# A nanobody interface on a thioredoxin family protein

## The covered surface

The surface covered by this nanobody lies on a thioredoxin family protein from Gammaproteobacteria. It comprises a proline-containing loop near the amino terminus, the end of a helix with its following loop, and the last helix with the carboxy-terminal tail. All structures and binding outcomes here are computational predictions, not experimental measurements.

Target sequence: MEPKNKDTVTVLNQIPEPYVMLWFSATWCGPCKQIEPVVGMIEQDYVGTVKIIKLDTDEEYEMAQRFGIRSVPSLVLLDRKKHLDTKVGASSYTELTQWLNSHINSII

Starting binder: QVQLQESGGGLVQAGGSLRLSCVASGRTSGLINMVWFRQAPGKERKFVAAITRSGTNYAESVKGRFTISRDNAKNTVHLQMNSLKPEDTAVYYCHSFNKFTIRSYWGKGTQVTVSS

A model of the two together, with the target as the first chain:
Amino acid sequence: MEPKNKDTVTVLNQIPEPYVMLWFSATWCGPCKQIEPVVGMIEQDYVGTVKIIKLDTDEEYEMAQRFGIRSVPSLVLLDRKKHLDTKVGASSYTELTQWLNSHINSII
Amino acid sequence: QVQLQESGGGLVQAGGSLRLSCVASGRTSGLINMVWFRQAPGKERKFVAAITRSGTNYAESVKGRFTISRDNAKNTVHLQMNSLKPEDTAVYYCHSFNKFTIRSYWGKGTQVTVSS
């Protein structure tokens, strides 16, 4: 099934990092505000490896439908373009790093 | 904890080639990647290439000209840079992330200068 929003697909195709985390959020969403600082720390720690793309579900509902997003916050992890997993709800920094690291193997 | 050391930079004419190396030492178990970034004067640091367990990735501006590879046994990653252009001039940094310590590591950088 091909994506319906070609502008978002074009952006994803231009991302050079090996992993992408799509962060579905909304301005009315209290728990989304909870994870903002957590995602900021993840962005710093995984620079060059995981690219974070924030998507407002009120503006990007076609992408939300594509990944079956029914609530926010939701995080979608892609390996290149392959959907690895979706994490629903607010997470602590530790929970989020454990989630990411369960999908990202050591190179040694 | 982890030390990253780049080498292989220098001055080269446009169209030439260079091979950069990055050696990781210390607590290297848990490194999930080896990544090259570059930073031109007055500009932000930009992604160049990465190698992970699942493969390699390249910035569009270097695809077909640069090749990242690693020596599995030696914690060493190489960046073969061919068909160099003046816009490739930058300090090249090696970067890695350790998933067990949750720490990022950066080398000190190696200068690449491409003259026209």

Numbering is sequential along each chain and follows no antibody scheme. Each step substitutes binder residues in the template, meaning the best design so far.

## Contacts with the last helix and tail

Alanine in place of Ile102, in CDR3, probably leaves the modelled binder holding the target less tightly. Isoleucine rests against target Tyr93, whereas alanine only grazes target Tyr93 and Thr97. Binder Lys99 also loses a hydrogen bond to the backbone of target Asn101, and binder Arg53 leaves target Ile107. These losses apparently outweigh new contacts with target Gly48.

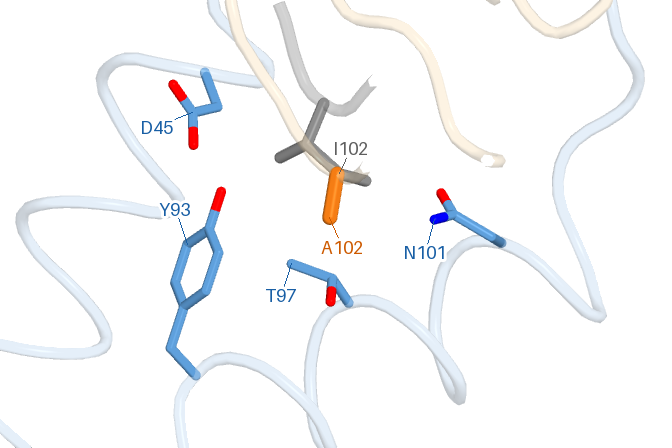
Alanine (orange) in place of Ile102 (gray), with target Asp45, Tyr93, Thr97 and Asn101 (blue). Here and below, any dashes link polar atoms that lie close in one sampled model; the description keeps to bonds found in a majority of the models.

If serine is put in place of Thr28, in CDR1, the binder is predicted to bind worse. Threonine only brushes target Ile108, yet without its methyl group the binder cannot be reliably placed. So marginal a contact does not explain the result.

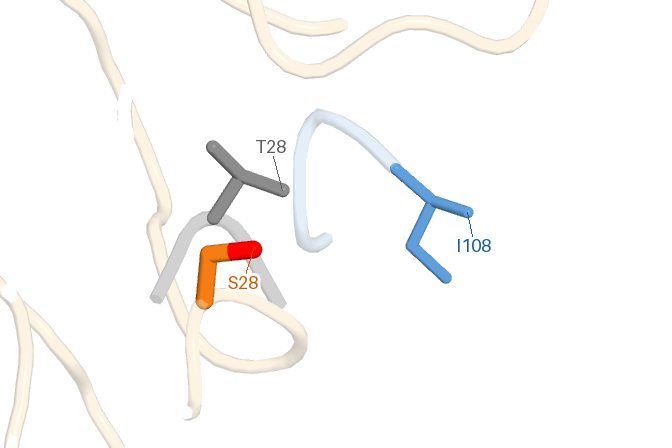
Serine in place of Thr28, with target Ile108.

Aspartate in place of Gly30 leaves the predicted hold far looser than the template's. This CDR1 glycine lies just within reach of target Ser106, and the variant has no well-defined binding position. The loop may need glycine's flexibility, or may lack room for a charged side chain.

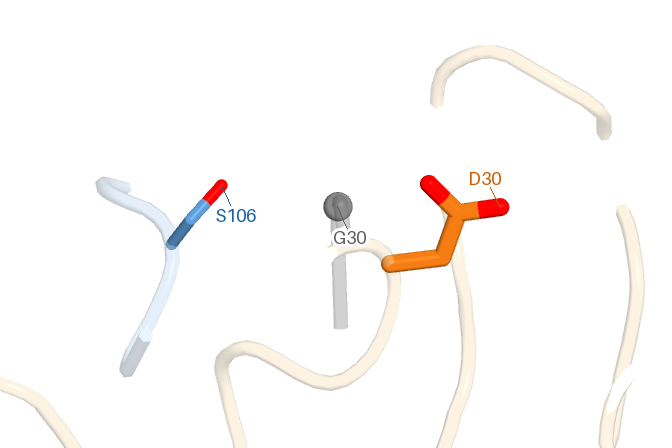
Aspartate in place of Gly30, overlaid on the template's pose, with target Ser106.

## The central binding face

With glutamine in place of Asn57, in CDR2, the binder is expected to bind much less tightly. Asparagine hydrogen-bonds to target Arg80 and the backbone of target Pro16 while lying against target Pro18. Glutamine keeps the amide but yields no reliable complex, suggesting that its extra methylene carries that group past its partners.

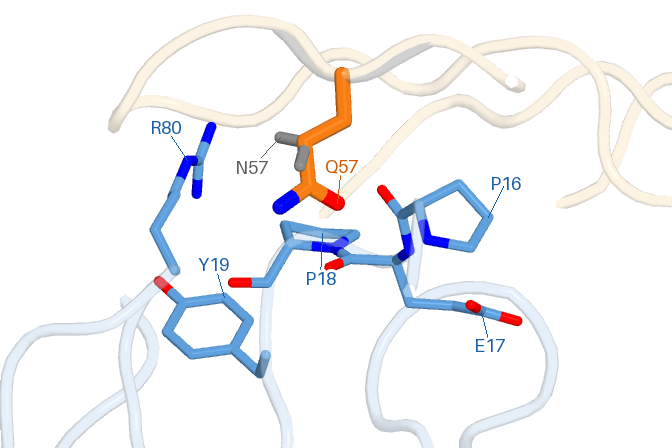
Glutamine in place of Asn57, overlaid on the template's pose, with target Pro16, Pro18 and Arg80.

If the binder takes leucine in place of Ile32, glutamate in place of Ala50 and serine in place of Thr56, it is predicted to bind far worse. In the template, Ile32 nestles against target Tyr46 and Ile104, Ala50 meets target Pro18, and Thr56 skims target Arg80. The variant's placement is uncertain. A carboxylate pressed against proline could be costly, but this step isolates no cause.

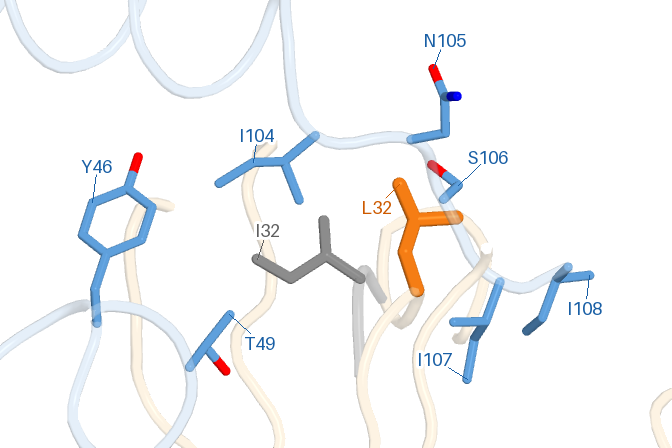
Leucine in place of Ile32, overlaid on the template's pose, with target Tyr46 and Ile104.

Tyrosine in place of Thr52, isoleucine in place of Thr56 and leucine in place of Ile102 leave the computed hold much looser. The original residues meet target Pro18, Arg80 (faintly) and Tyr93, respectively, and no dependable arrangement replaces these contacts. The larger CDR2 side chains may crowd the interface, although the three effects cannot be separated.

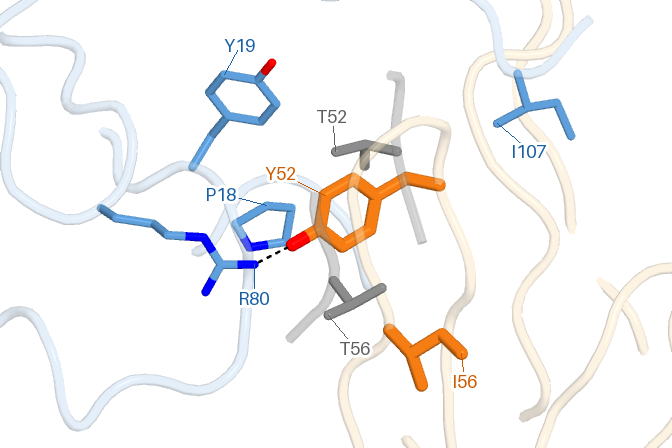
Tyrosine in place of Thr52 and isoleucine in place of Thr56, with target Pro18, Tyr19 and Arg80.

Leucine in place of Thr52, made alone, probably leaves the modelled binder less tightly bound. The complex again becomes uncertain. Since both replacements at this position are larger than threonine, the space beside target Pro18 may suit only a compact residue.

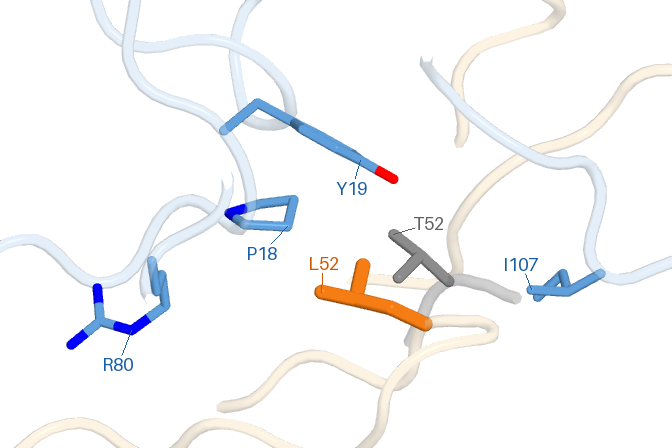
Leucine in place of Thr52, with target Pro18, Tyr19 and Arg80.

If aspartate stands in place of Asn57, the binder is expected to bind far worse. No trustworthy placement emerges. Aspartate matches asparagine in size and might attract target Arg80, but its side chain cannot donate a hydrogen bond to the carbonyl of target Pro16. Together with the glutamine result, this suggests that both reach and a donor group matter.

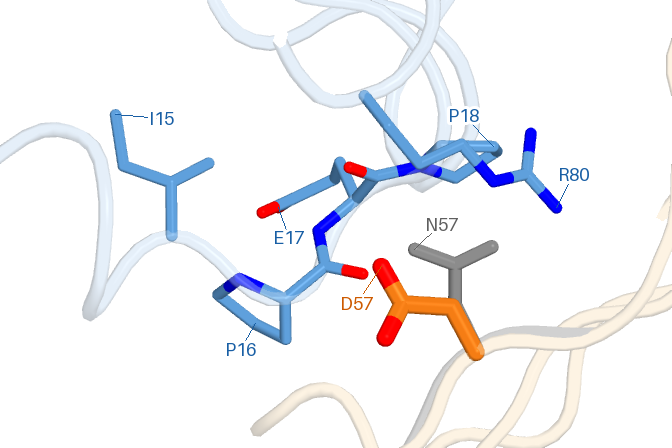
Aspartate in place of Asn57, overlaid on the template's pose, with target Pro16, Pro18 and Arg80.

Phenylalanine in place of Val35, in CDR1, leaves the predicted hold far looser. Valine sits against target Gly48, where the absence of a side chain lets the proteins approach closely. An aromatic ring plausibly forces them apart, which would account for the variant's unsettled position.

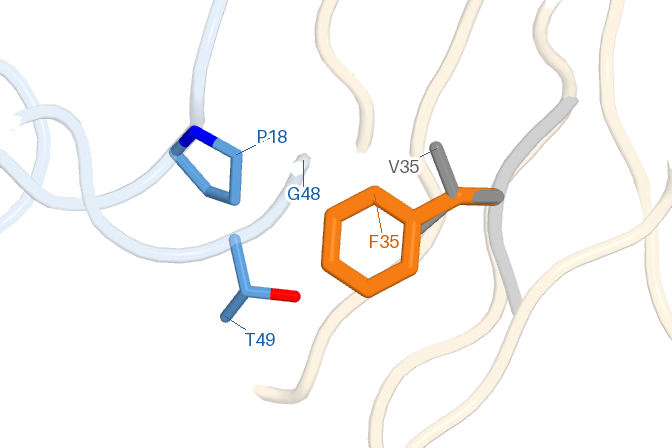
Phenylalanine in place of Val35, overlaid on the template's pose, with target Pro18, Gly48 and Thr49.

Glutamine in place of Asn33, tryptophan in place of Phe97 and tyrosine in place of Lys99 are predicted to leave the binder much less tightly bound. Binder Asn33 hydrogen-bonds to target Thr49, Phe97 covers target Asp45 and Tyr46, and Lys99 bonds to the backbone of target Asn101 and Ile104. Enlarging all three may overfill the interface, but the new contacts are too uncertain to tell.

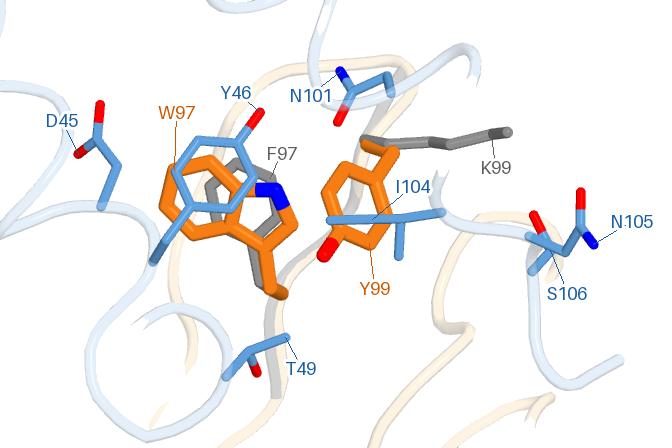
Tryptophan in place of Phe97 and tyrosine in place of Lys99, overlaid on the template's pose, with target Asp45, Tyr46, Asn101 and Ile104.

## The CDR2 edge

If tyrosine is put in place of Arg53, the binder is predicted to bind about equally well. Tyrosine stays against target Asn105 but gives up arginine's contact with target Ile107 and its hydrogen bond to the backbone of target Ser106. A new contact between binder Leu31 and target Ile108 may compensate. The starting design remains the template.

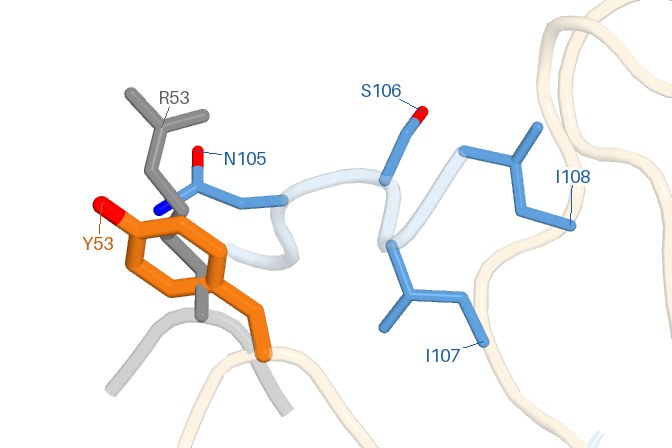
Tyrosine in place of Arg53, with target Asn105, Ser106, Ile107 and Ile108.

Asparagine in place of Ser54 probably leaves the modelled binder holding the target more tightly. Serine scarcely reaches target Tyr19, Asp79 and Arg80. The longer amide, which can both donate and accept, forms hydrogen bonds to the target's strand residues Tyr19 and Asp79. These seem to outweigh the loss of contact between binder Arg53 and target Ile107, and Asn54 enters the template.

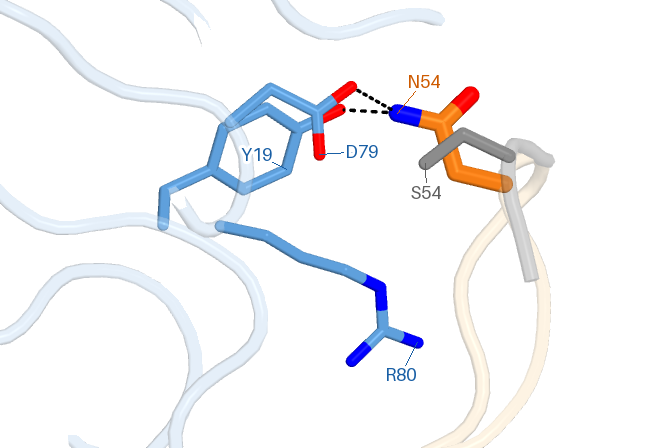
Asparagine in place of Ser54, with target Tyr19, Asp79 and Arg80.

If this template receives valine in place of Arg53, aspartate in place of Asn57 and histidine in place of Phe97, it is expected to bind far worse. The replaced residues engage the target at Asn105, at Pro16 and Pro18, and at Asp45 and Tyr46, respectively. The variant cannot be placed with confidence. Aspartate, unfavorable alone in an earlier step, may be sufficient explanation.

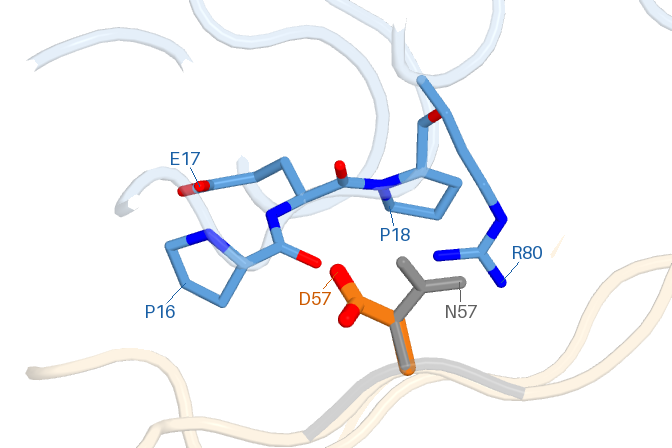
Aspartate in place of Asn57, overlaid on the template's pose, with target Pro16, Glu17, Pro18 and Arg80.

## CDR3 and the neighboring loops

Glutamate in place of Arg103 leaves the computed hold looser than the template's. Neither residue makes a persistent contact with the target, so the contacts offer no explanation. The charge reversal might act at a distance or alter the shape of CDR3.

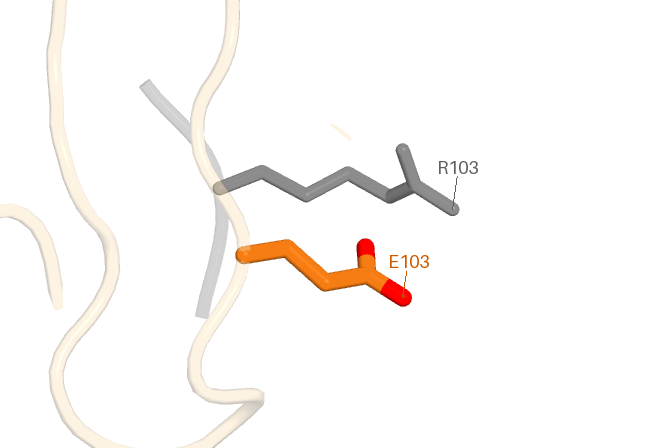
Glutamate in place of Arg103, with no target residue near enough to draw.

Alanine in place of Ile102, now alongside binder Asn54, is predicted to leave the binder much less tightly bound. Packing against target Tyr93 and Thr97 dwindles to a glancing contact with the tyrosine. Binder Val35 and Ala50 also lose their contacts with target Gly48 and Pro18, respectively, suggesting a disturbance that spreads to the central face.

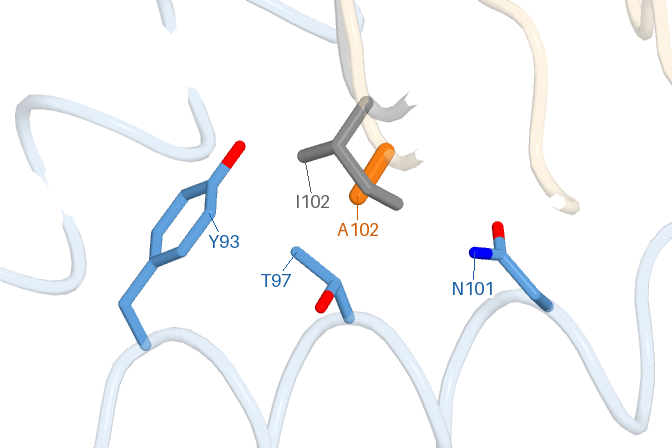
Alanine in place of Ile102, with target Tyr93, Thr97 and Asn101.

If serine in place of Asn33, alanine in place of Thr56 and alanine in place of Ile102 are combined, the binder is predicted to bind far better. Serine keeps the hydrogen bond to target Thr49 and also fits snugly against that residue. Binder position 56 loses a hydrogen bond from its backbone to target Arg80, and Ala102 only grazes target Asp45 and Tyr93, while binder Ser104 gains packing against that aspartate.

Three smaller side chains may let the binder settle closer, but none can be credited individually. Ala102 is unfavorable both times it is introduced alone, so its companions apparently offset or alter its effect. All three substitutions pass into the template.

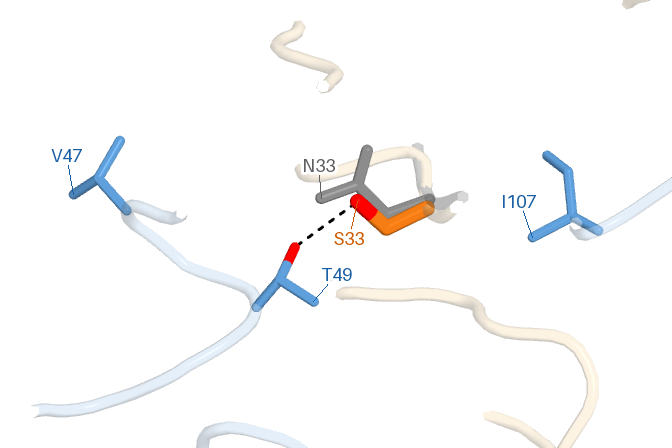
Serine in place of Asn33, with target Val47, Thr49 and Ile107.

## The tail and adjoining surface

Lysine in place of Arg53 leaves the predicted hold about as it was, and the template keeps arginine. Like tyrosine, lysine retains contact with target Asn105 and loses the bond to the backbone of target Ser106, while binder Leu31 picks up target Ile108. That bond therefore appears replaceable.

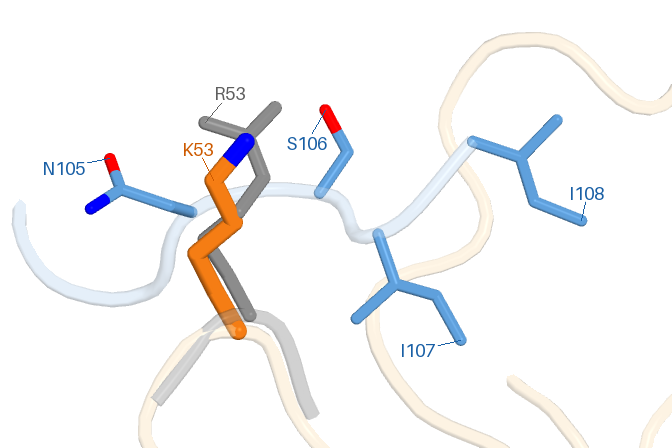
Lysine in place of Arg53, with target Asn105, Ser106, Ile107 and Ile108.

Alanine in place of Ser33, serine in place of Asn57 and isoleucine in place of Lys99 probably leave the modelled binder much less tightly bound. Alanine and isoleucine still touch their partners, but the hydrogen bonds to target Thr49 and to the backbone of target Asn101 and Ile104 disappear. Binder Ser57 keeps the bond to target Pro16 and adds one to target Arg80, yet no longer lies against target Pro18. The combined losses plausibly dominate, despite a new contact between binder Asn75 and target Ile108.

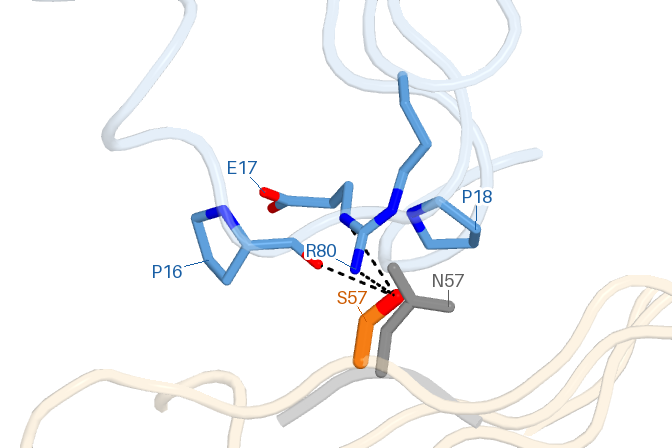
Serine in place of Asn57, with target Pro16, Pro18 and Arg80.

If aspartate is put in place of Ile32, the binder is expected to bind far worse. Isoleucine covers a hydrophobic patch formed by target Tyr46 and Ile104, and the variant finds no convincing position. Burying a carboxylate there would presumably strip it of water without supplying a compensating charge.

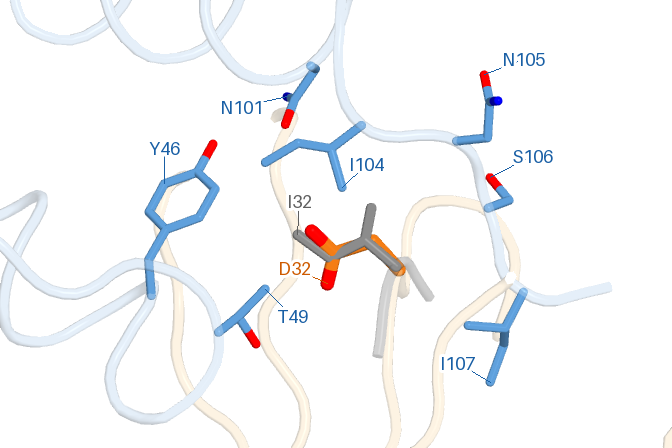
Aspartate in place of Ile32, overlaid on the template's pose, with target Tyr46 and Ile104.

## The interface as a whole

The best design carries Ser33, Asn54, Ala56 and Ala102. Its interface is modelled with confidence, and it is predicted to bind far better than the starting nanobody.

Final binder: QVQLQESGGGLVQAGGSLRLSCVASGRTSGLISMVWFRQAPGKERKFVAAITRNGANYAESVKGRFTISRDNAKNTVHLQMNSLKPEDTAVYYCHSFNKFTARSYWGKGTQVTVSS

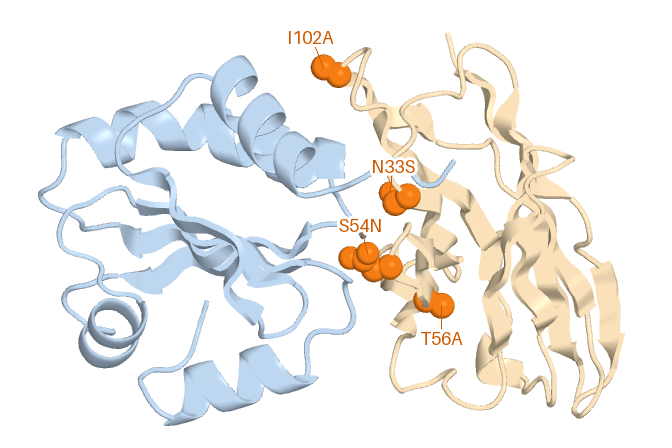
The final complex, with the target pale blue, the binder pale orange and the side chains that differ from the start as orange spheres.

The predictions favor a closely fitting, largely nonpolar center: binder Ile32 against target Tyr46 and Ile104, Val35 against target Gly48, and compact Ala50 and Thr52 against target Pro18. The binder's aromatic Phe37, Phe47, Phe97 and Trp106 cover the target from Asp45 to Gly48, while its Leu31 backbone and Arg70 bond to the backbone of target Ile107.

Around this center, they favor hydrogen-bonding side chains of suitable reach: asparagine at binder position 54 for target Tyr19 and Asp79, asparagine at 57 for target Pro16 and, on the evidence of combined substitutions only, serine at 33 for target Thr49 and lysine at 99 for the backbone of target Asn101 and Ile104. Binder position 53 accepts arginine, lysine or tyrosine, whereas alanine at 102 is favored only in company with Ser33 and Ala56. The models argue against added bulk at binder positions 35 and 52, a longer amide at 57, serine at 28, and acidic side chains at 30, 32, 57 and 103.